Engineer: The target is small nuclear ribonucleoprotein Sm D3 from Pichiaceae: MGISVPIKLLNEAQGHIISLELNNGISYRGKLIEAEDNMNVQLKDVVVIGKDGSTQKASQVYIRGSQIQFFSLPEILVHAPMFETSKGQVSKKN

The starting antibody Fv, numbered sequentially along each chain: VH: EVQLVQSGAEVKKPGASVKVSCKASGYNFTESIMHWVRQAPGQGLEWIGGILIIRDATKYRRKFQGRVTMTADTSTSTVYMELSSLRSEDTAVYYCTRGANVTSYGGSAYWGQGTLVTVSS VL: DVQVTQSPSSLSASVGDRVTITCRSSQSLLNEYGLNLLSWYLHKPGKAPQLLIYGASNRASGVPDRFSGSGSGTDFTLTISSLQPEDFATYYCLQQLKAPVTFGQGTKVEIK

The predicted pose of the binder on its target:
């Protein structure tokens, strides 16, 4: 499938913790700092997960969009709108 | 590993209420959405409602409005669905379900094991 | 409410057959990002439903290559390129654009 995430959605994910998997099977999880129009991304406070499941930490990582197989973005970015009651109102718990 | 573990089967009389629990583990419970889906014998899948946990916001299918309440307890990572004024046609297997993929494509990829609720008159 | 209607309601097929199931929505399932909020599920009695396809065309993790999804807006198709013994089940499409979230009525795929 490769990269199929709309750039608008990726930009909305800035400031959120996201995951992504590279074409070589290595995964990254970290806070999305910046997304470029070509899907290049900069992550902060990153956990790098190798194909064997090993983990390493990195403070910042820049990843080219062409190397990314798959993004995993917070579901609430897409699915929260159905819970709005009227012009952004939400049911509250007291 | 994402897991959704539901409470056990229930047998109820018409007019009673049932409260089914769904305990979640292995993911960020607070920043998630939980849905409840049922299947009555010989019927298709039917969405009951859902809860956006961080905002405590709920939506219910109209036929259940007024009879269903969904709540979340973030201290135990558990969602509850309570269905009142039970009828024989409420006999079904009830599932909690959560999307595995937090992208825009997300469908419900993780399902509880199901809870059989039998309403006998 | 958004309604989704599957076709056919049931079919009989043999192992190795190509199977096509359609799902039609009463309104476009494209969200503000241009993403189709439609999924396909496999369901067998006594088991929880299994996600096959999300976003109209993306195969879920662990789902065999013989499953593919296509379509956009209102018309969607699930295709099984070569039916296997474990594929005899009921299939559902699901829209998640608007509440109430709605399933299609299901398509039962039976052995011929």
């Amino acid at each position: 499938m490769g990269i199929s995430v709309p750039i608008k959605l990726l930009n909305e994910a800035q400031g959120h913790i996201i995951s992504l998997e590279l074409n070589n099977g290595i995964s990254y999880r970290g806070k999305l700092i910046e997304a470029e129009d070509n899907m290049n991304v900069q992550l902060k406070d990153v956990v790098v997960i190798g194909k064997d499941g090993s983990t390493q930490k990195a403070s910042q990582v820049y990843i080219r969009g062409s190397q990314i197989q798959f993004f995993s973005l917070p579901e609430i970015l897409v699915h929260a709108p159905m819970f709005e009651t009227s012009k952004g109102q939400v049911s509250k718990k007291n | 590993e994402v897991q959704l573990v539901q409470s056990g089967a229930e047998v109820k009389k018409p007019g009673a209420s049932v409260k089914v629990s769904c305990k979640a583990s292995g993911y960020n419970f607070t920043e998630s959405i939980m849905h409840w889906v049922r299947q009555a014998p010989g019927q298709g899948l039917e969405w009951i409602g859902g809860i956006l946990i961080i905002r405590d916001a709920t939506k219910y299918r109209r036929k259940f409005q007024g009879r269903v309440t969904m709540t979340a307890d973030t201290s135990t990572s558990t969602v509850y669905m309570e269905l009142s004024s039970l009828r024989s046609e409420d006999t079904a297997v009830y599932y909690c379900t959560r999307g595995a993929n937090v992208t825009s494509y997300g469908g419900s990829a993780y399902w509880g094991q199901g809870t059989l609720v039998t309403v006998s008159s | 409410d958004v309604q989704v209607t599957q076709s056919p309601s049931s079919l009989s097929a043999s192992v190795g057959d190509r199977v096509t199931i359609t799902c039609r929505s009463s309104q476009s399932l494209l969200n503000e990002y241009g993403l189709n909020l439609l999924s396909w599920y496999l369901h067998k009695p006594g088991k929880a439903p299994q996600l096959l396809i999300y976003g109209a065309s993306n195969r879920a993790s662990g789902v065999p290559d013989r499953f593919s999804g296509s379509g956009s807006g209102t018309d969607f198709t699930l295709t099984i390129s070569s039916l296997q013994p474990e594929d005899f089940a009921t299939y559902y499409c699901l829209q998640q654009l608007k509440a109430p979230v709605t399933f299609g009525q299901g398509t039962k795929v039976e052995i011929k």

Analyst: All structures and binding changes here are computed predictions, not laboratory measurements.

Engineer: Tell me whether heavy-chain Ile33Val + Asp56Gly affects binding.

Analyst: It seems to: predicted binding weakens greatly. In the starting design, our template, heavy-chain Ile33 rests against target His79 and Phe83 and makes a backbone hydrogen bond to Glu75, while heavy-chain Asp56 touches target Lys93. Both mutations shorten side chains, which may cost packing, but the variant cannot be placed reliably.

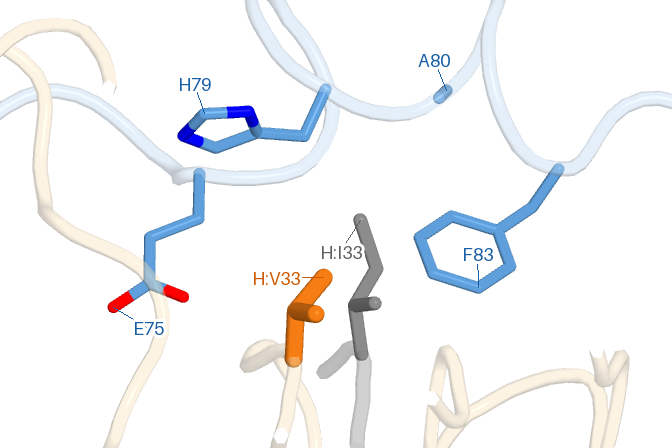
Heavy-chain Ile33Val, old side chain gray and new orange, with target Glu75, His79, Ala80 and Phe83 in blue. Throughout, dashed lines are the polar contacts of just the one model drawn; the text goes by what most predictions agree on, which may be fewer bonds.

Engineer: Does heavy-chain Ser32His + Thr58Tyr weaken or strengthen the association?

Analyst: It is predicted to weaken it sharply. The serine only grazes target Glu75, and the threonine target Phe83. Rings may be too bulky here, though no dependable binding geometry emerges to confirm that.

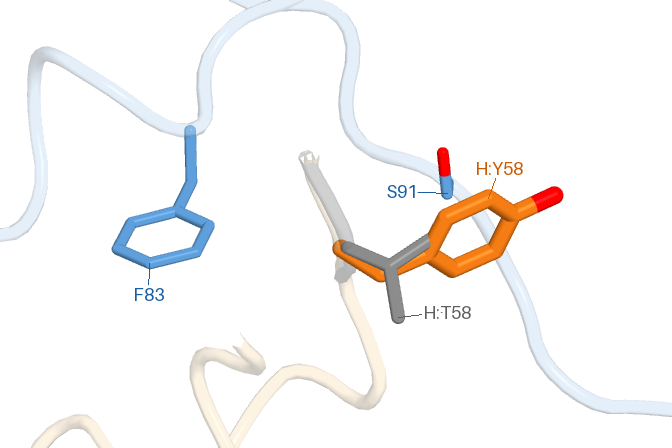
Heavy-chain Thr58Tyr, laid onto the template's pose, with target Phe83 and Ser91.

Engineer: Would heavy-chain Ile33Val alone help or hurt?

Analyst: Hurt, by the prediction. Valine is one carbon shorter, so it may fill the space by target His79 and Phe83 less well in this template. Its actual contacts are uncertain.

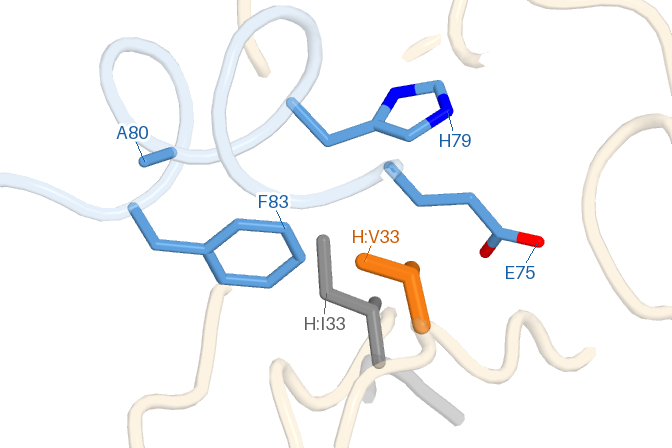
Heavy-chain Ile33Val with target Glu75, His79, Ala80 and Phe83.

Engineer: Consider heavy-chain Ser104Leu + light-chain Leu37His. Does it raise, lower or preserve binding?

Analyst: It lowers predicted binding greatly. The serine has no stable contact, while light-chain Leu37 lies against target Val78 and His79. A more polar histidine might spoil that packing, but the docking is unresolved and either mutation could be responsible.

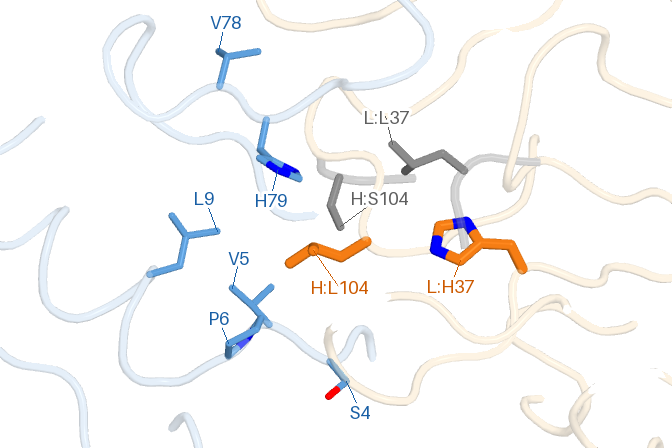
Heavy-chain Ser104Leu + light-chain Leu37His with target Pro6, Leu9, Val78 and His79.

Engineer: Is heavy-chain Ile51Trp an improvement over the template?

Analyst: No, it is a large predicted setback. The isoleucine scarcely reaches target Phe83. Tryptophan's bulk could disturb its loop, CDR-H2, where neighbouring residues cover that ring, but there is no trustworthy complex to check.

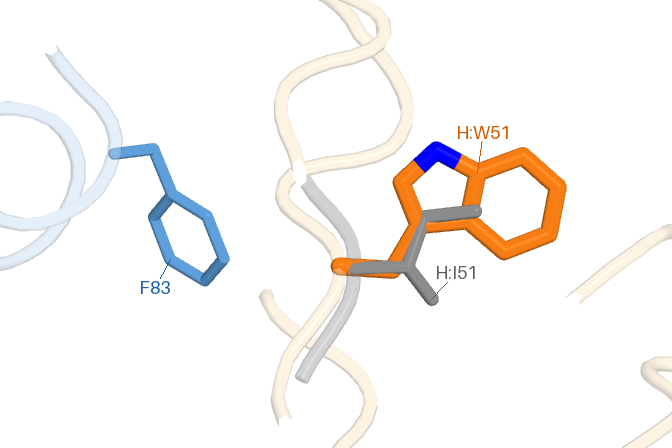
Heavy-chain Ile51Trp, laid onto the template's pose, with target Phe83.

Engineer: Tell me whether heavy-chain Ile33Phe affects binding.

Analyst: It seems to: modelled binding weakens greatly, and the antibody's placement becomes uncertain. The space beside target His79 and Phe83 may suit a branched aliphatic side chain better than a large, rigid ring.

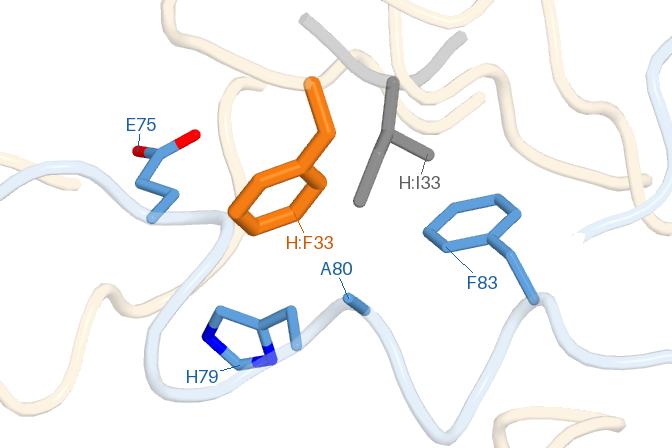
Heavy-chain Ile33Phe with target Glu75, His79, Ala80 and Phe83.

Engineer: Does heavy-chain Asn101Ser + light-chain Val101Leu weaken or strengthen the association?

Analyst: Weakens it, as computed. The asparagine brushes target Phe71, Ser72 and Glu75, and the valine sits against target Met82. Leucine keeps the hydrophobic character but changes the shape. Without a reliable arrangement, the cause stays open.

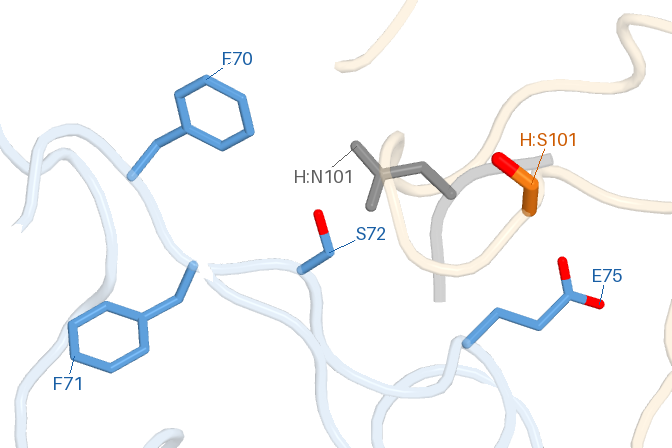
Heavy-chain Asn101Ser with target Phe70, Phe71, Ser72 and Glu75.

Engineer: Would heavy-chain Ser32Arg help or hurt?

Analyst: It is predicted to hurt badly. The serine skims target Glu75, so arginine could in principle form a salt bridge, yet no convincing complex appears. Together with the earlier histidine, this suggests limited room.

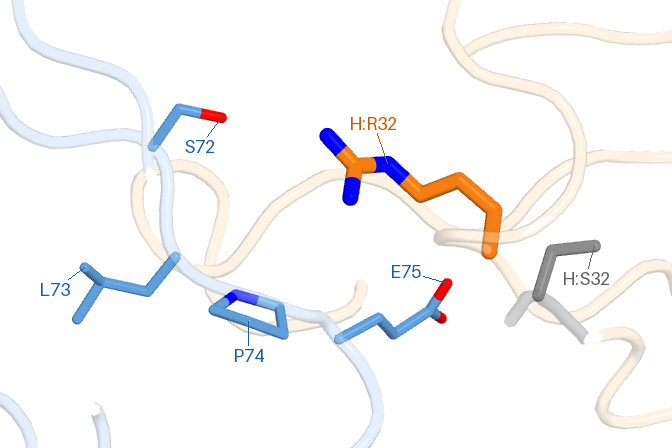
Heavy-chain Ser32Arg with target Ser72, Leu73, Pro74 and Glu75.

Engineer: Consider heavy-chain Val102Pro + Tyr105Pro. Does it raise, lower or preserve binding?

Analyst: It raises predicted binding and becomes the template. Before, heavy-chain Val102 lies along target Ser72 through Glu75, and heavy-chain Tyr105 hydrogen-bonds to the backbone of target Ser4. Now the proline at 102 meets target Val78 and His79 on a helix, and the one at 105 meets target Phe70 and Ser72 on a strand.

Heavy-chain Ala100 also gains a backbone hydrogen bond to target His79, while heavy-chain Asn101 bonds to the backbone of target Leu73 and touches Glu75. Proline restricts backbone motion, so the pair may hold this loop, CDR-H3, in a better-fitting shape. Neither earns the credit alone.

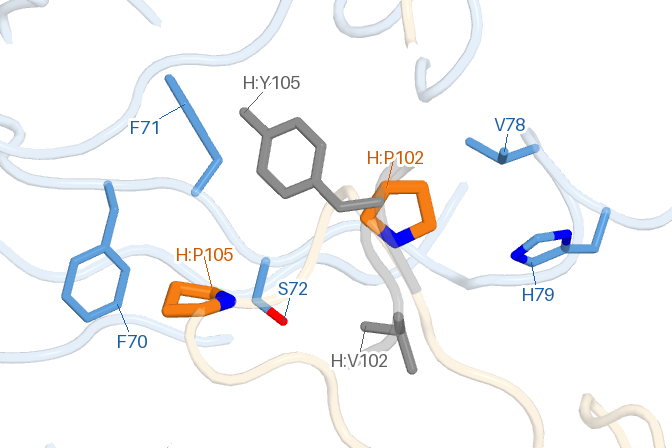
Heavy-chain Val102Pro + Tyr105Pro, the old binder laid onto the new pose, with target Phe70, Ser72, Val78 and His79.

Engineer: Is heavy-chain Ile33Val + Gly99Leu an improvement over this template?

Analyst: Yes, a predicted improvement, and both mutations carry forward. The valine touches target Glu75 and Phe83, without isoleucine's His79 contact or backbone hydrogen bond. The glycine just reaches target Glu75, whereas the leucine has no consistent contact.

Heavy-chain Thr103 trades target Leu9 for Val78, and light-chain Glu32 gains a backbone hydrogen bond to target Lys8. Heavy-chain Asn101 loses its bond to target Leu73, and heavy-chain Pro102 leaves target His79. Since valine alone fares worse in the starting design, the leucine or the reshaped loop may change what fits here.

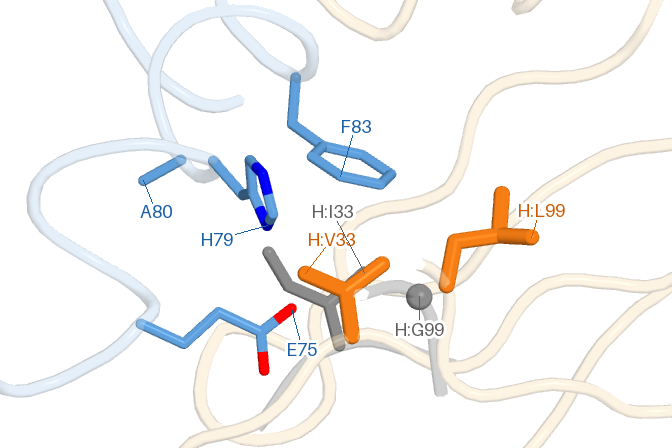
Heavy-chain Ile33Val + Gly99Leu with target Glu75, His79, Ala80 and Phe83.

Engineer: Tell me whether heavy-chain Asn101Pro + Thr103Val affects binding.

Analyst: It seems to: predicted binding weakens. The threonine makes two hydrogen bonds to the backbone of target Leu73 and touches Leu73 and Val78. Valine, similar in shape but lacking the hydroxyl, contacts only target Leu9. The proline gives up asparagine's contact with target Glu75 and merely brushes His79. The lost bonds are a plausible cause, though this step does not isolate them.

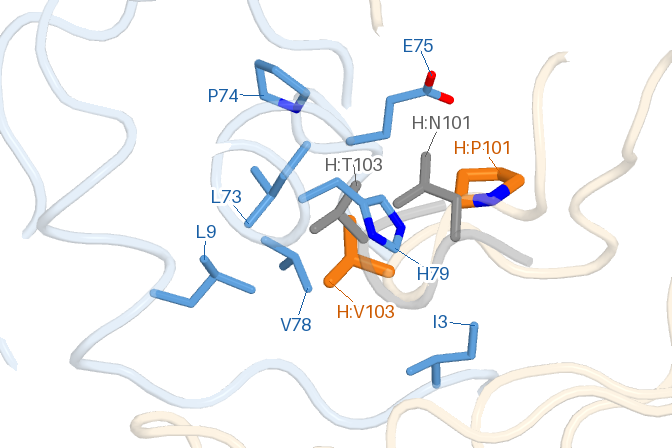
Heavy-chain Asn101Pro + Thr103Val with target Leu9, Leu73, Glu75, Val78 and His79.

Engineer: Does heavy-chain Thr58Leu + light-chain Val101Tyr weaken or strengthen the association?

Analyst: It greatly weakens the modelled association. The leucine keeps threonine's contact with target Lys93 and adds a backbone bond with Asn94. The tyrosine keeps valine's contact with target Met82 and hydrogen-bonds to His79. However, heavy-chain Val33 loses target Glu75, heavy-chain Leu52 loses target Ala80, and light-chain Glu32 loses its bond to target Lys8. Despite extra packing around target His79 and Met82, the larger residues may shift the interface unfavorably.

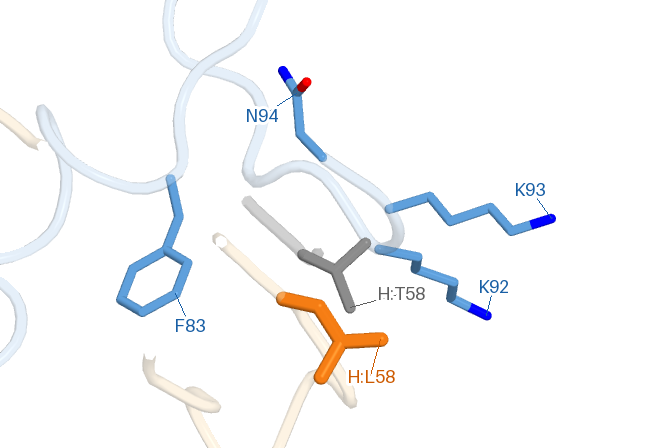
Heavy-chain Thr58Leu with target Phe83, Lys92, Lys93 and Asn94.

Engineer: Would light-chain Tyr33Arg + Ala99Val help or hurt?

Analyst: Hurt severely, the prediction says. The tyrosine lies against target Lys8, Leu9 and Glu12, and the alanine grazes target Met82. Arginine would replace a flat ring with a positive charge near that lysine, possibly a poor match, but the variant's position is too uncertain to tell.

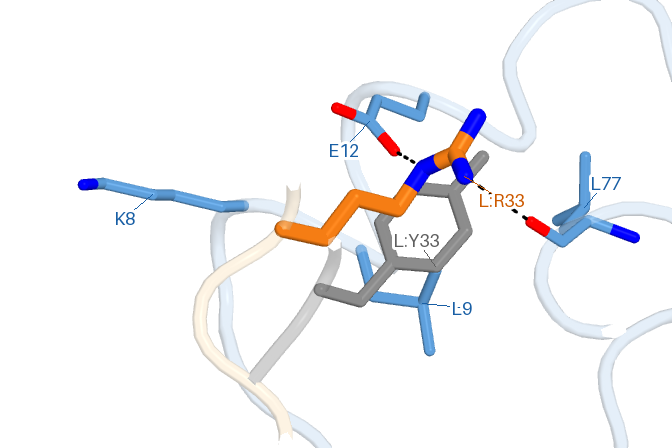
Light-chain Tyr33Arg with target Lys8, Leu9, Glu12 and Leu77.

Engineer: Consider light-chain Glu32Val + Tyr33Phe. Does it raise, lower or preserve binding?

Analyst: It preserves predicted binding, and the template stays. Valine retains the backbone hydrogen bond to target Lys8, and phenylalanine covers target Lys8, Leu9 and Glu12 as tyrosine does. The glutamate's charge and the tyrosine's hydroxyl appear dispensable.

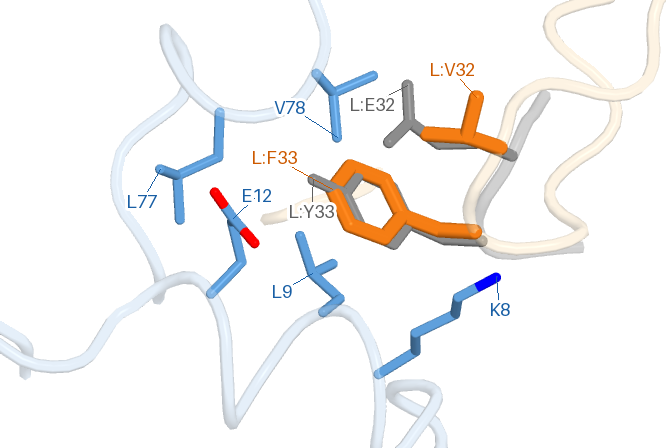
Light-chain Glu32Val + Tyr33Phe with target Lys8, Leu9 and Glu12.

Engineer: Is heavy-chain Asn101Asp + light-chain Tyr54Ala an improvement over the template?

Analyst: No, predicted binding falls. Aspartate touches target Glu75 as asparagine does, but puts two negative charges close together. Alanine removes the tyrosine's faint contact with target Ile3. Heavy-chain Val33 and Pro102 also lose target Glu75 and Val78, respectively. Repulsion is a likely contributor, though the alanine may share the blame.

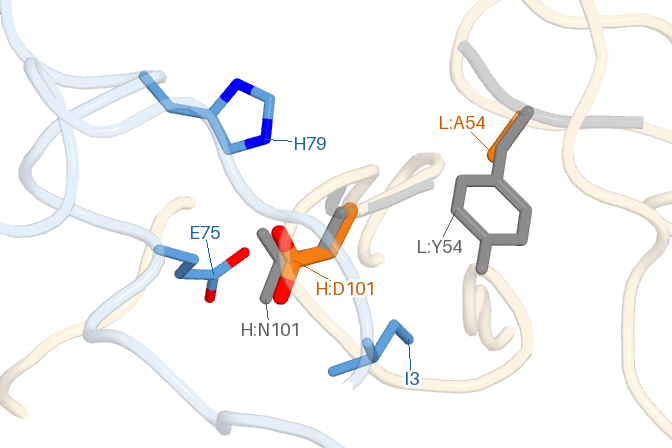
Heavy-chain Asn101Asp + light-chain Tyr54Ala with target Ile3, Glu75 and His79.

Engineer: Tell me whether heavy-chain Asp56Gly alone affects binding.

Analyst: It doesn't appear to in the prediction, so the template stays. The aspartate touches target Lys92, glycine makes no lasting contact, and light-chain Tyr54 settles against target Ile3. The lysine contact seems to add little.

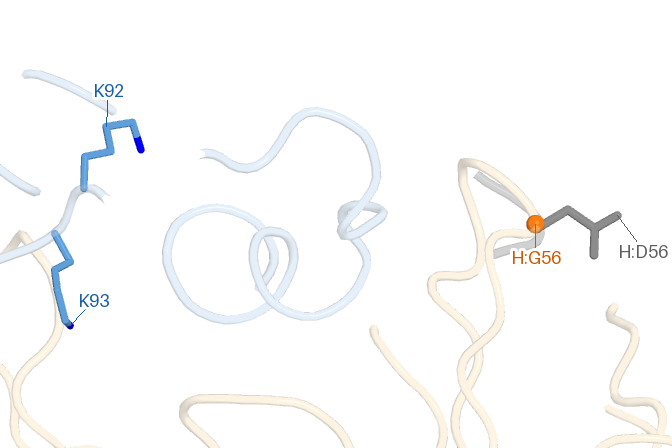
Heavy-chain Asp56Gly with target Lys92 and Lys93.

Engineer: Does heavy-chain Ser104Gln weaken or strengthen the association?

Analyst: It strengthens the predicted association and joins the template. Serine hardly reaches target Ser72, whereas glutamine rests against it and hydrogen-bonds to both Ser72 and the backbone of target Leu73. The longer side chain apparently brings a polar group within range. Heavy-chain Val33 also gains a backbone bond to target Glu75, and heavy-chain Asn101 and Thr103 pick up target His79 and Pro74, respectively.

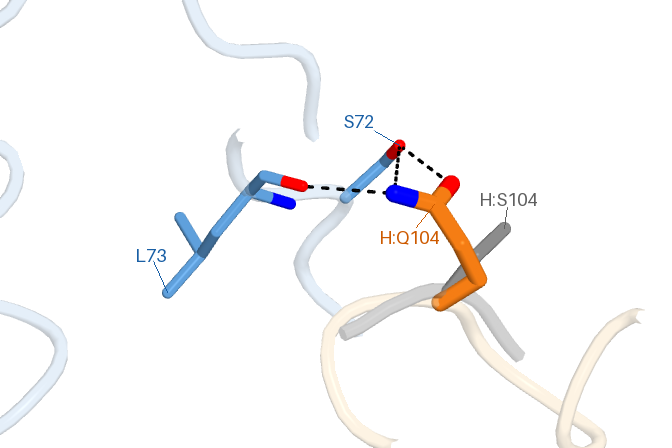
Heavy-chain Ser104Gln with target Ser72 and Leu73.

Engineer: Would heavy-chain Asn101Asp + Pro105Tyr help or hurt?

Analyst: It is expected to hurt greatly. Aspartate again brings negative charge beside target Glu75 and drops asparagine's His79 contact. Tyrosine keeps proline's contact with target Phe70 but trades Ser72 for Ile3. Heavy-chain Pro102, Thr103 and Gln104 each lose some packing. Repulsion and a less constrained loop may both contribute.

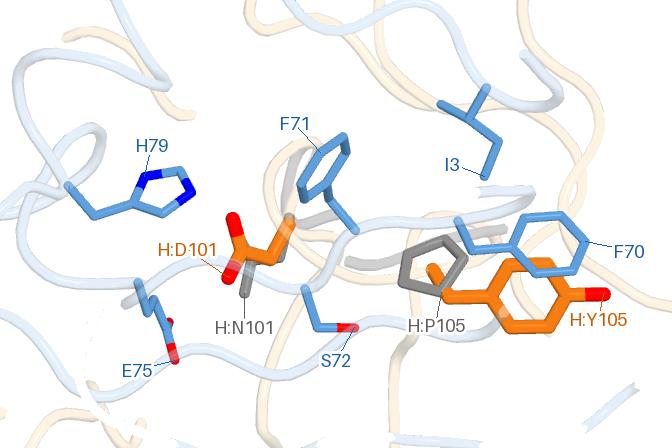
Heavy-chain Asn101Asp + Pro105Tyr with target Ile3, Phe70, Ser72, Glu75 and His79.

Engineer: Which design comes out best?

Analyst: Heavy-chain Ile33Val + Gly99Leu + Val102Pro + Ser104Gln + Tyr105Pro, with the light chain unchanged. It is predicted to bind far better than the start, with a confidently modelled interface: VH: EVQLVQSGAEVKKPGASVKVSCKASGYNFTESVMHWVRQAPGQGLEWIGGILIIRDATKYRRKFQGRVTMTADTSTSTVYMELSSLRSEDTAVYYCTRLANPTQPGGSAYWGQGTLVTVSS VL: DVQVTQSPSSLSASVGDRVTITCRSSQSLLNEYGLNLLSWYLHKPGKAPQLLIYGASNRASGVPDRFSGSGSGTDFTLTISSLQPEDFATYYCLQQLKAPVTFGQGTKVEIK

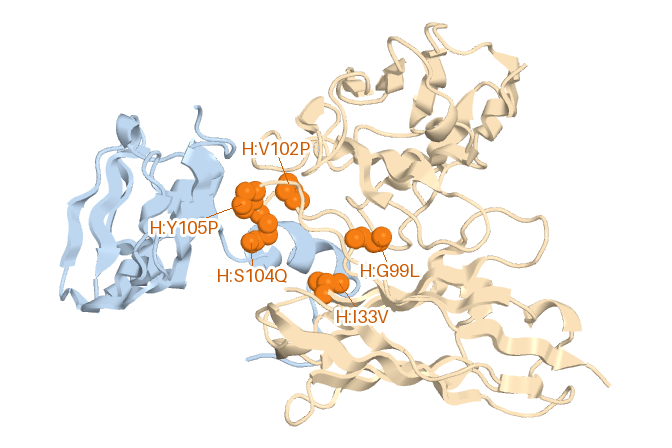
The final complex, target pale blue and binder pale orange, with side chains that differ from the start as orange spheres.

Engineer: What does this target want from a binder?

Analyst: The predictions favor a CDR-H3 fitted along target Phe70 through His79. That means heavy-chain prolines at 102 and 105, threonine at 103 bonding to the backbone of target Leu73, and glutamine at 104 reaching target Ser72. Only the glutamine's benefit is isolated. Target Glu75 pairs with heavy-chain Arg98 in a salt bridge, with neutral heavy-chain Asn101 alongside.

Around this, they favor modest aliphatic side chains: heavy-chain Val33 (adopted together with Leu99) and Leu52 against target Phe83, light-chain Leu37 against target Val78, and light-chain Val101 against target Met82. An aromatic ring at light-chain 33 covers target Lys8, Leu9 and Glu12.

They disfavor large rings at heavy-chain 33 and 51 and arginine at heavy-chain 32. Paired mutations also caution against negative charge at heavy-chain 101, losing the hydroxyl at heavy-chain 103, arginine at light-chain 33, histidine at light-chain 37, and enlarging light-chain 101.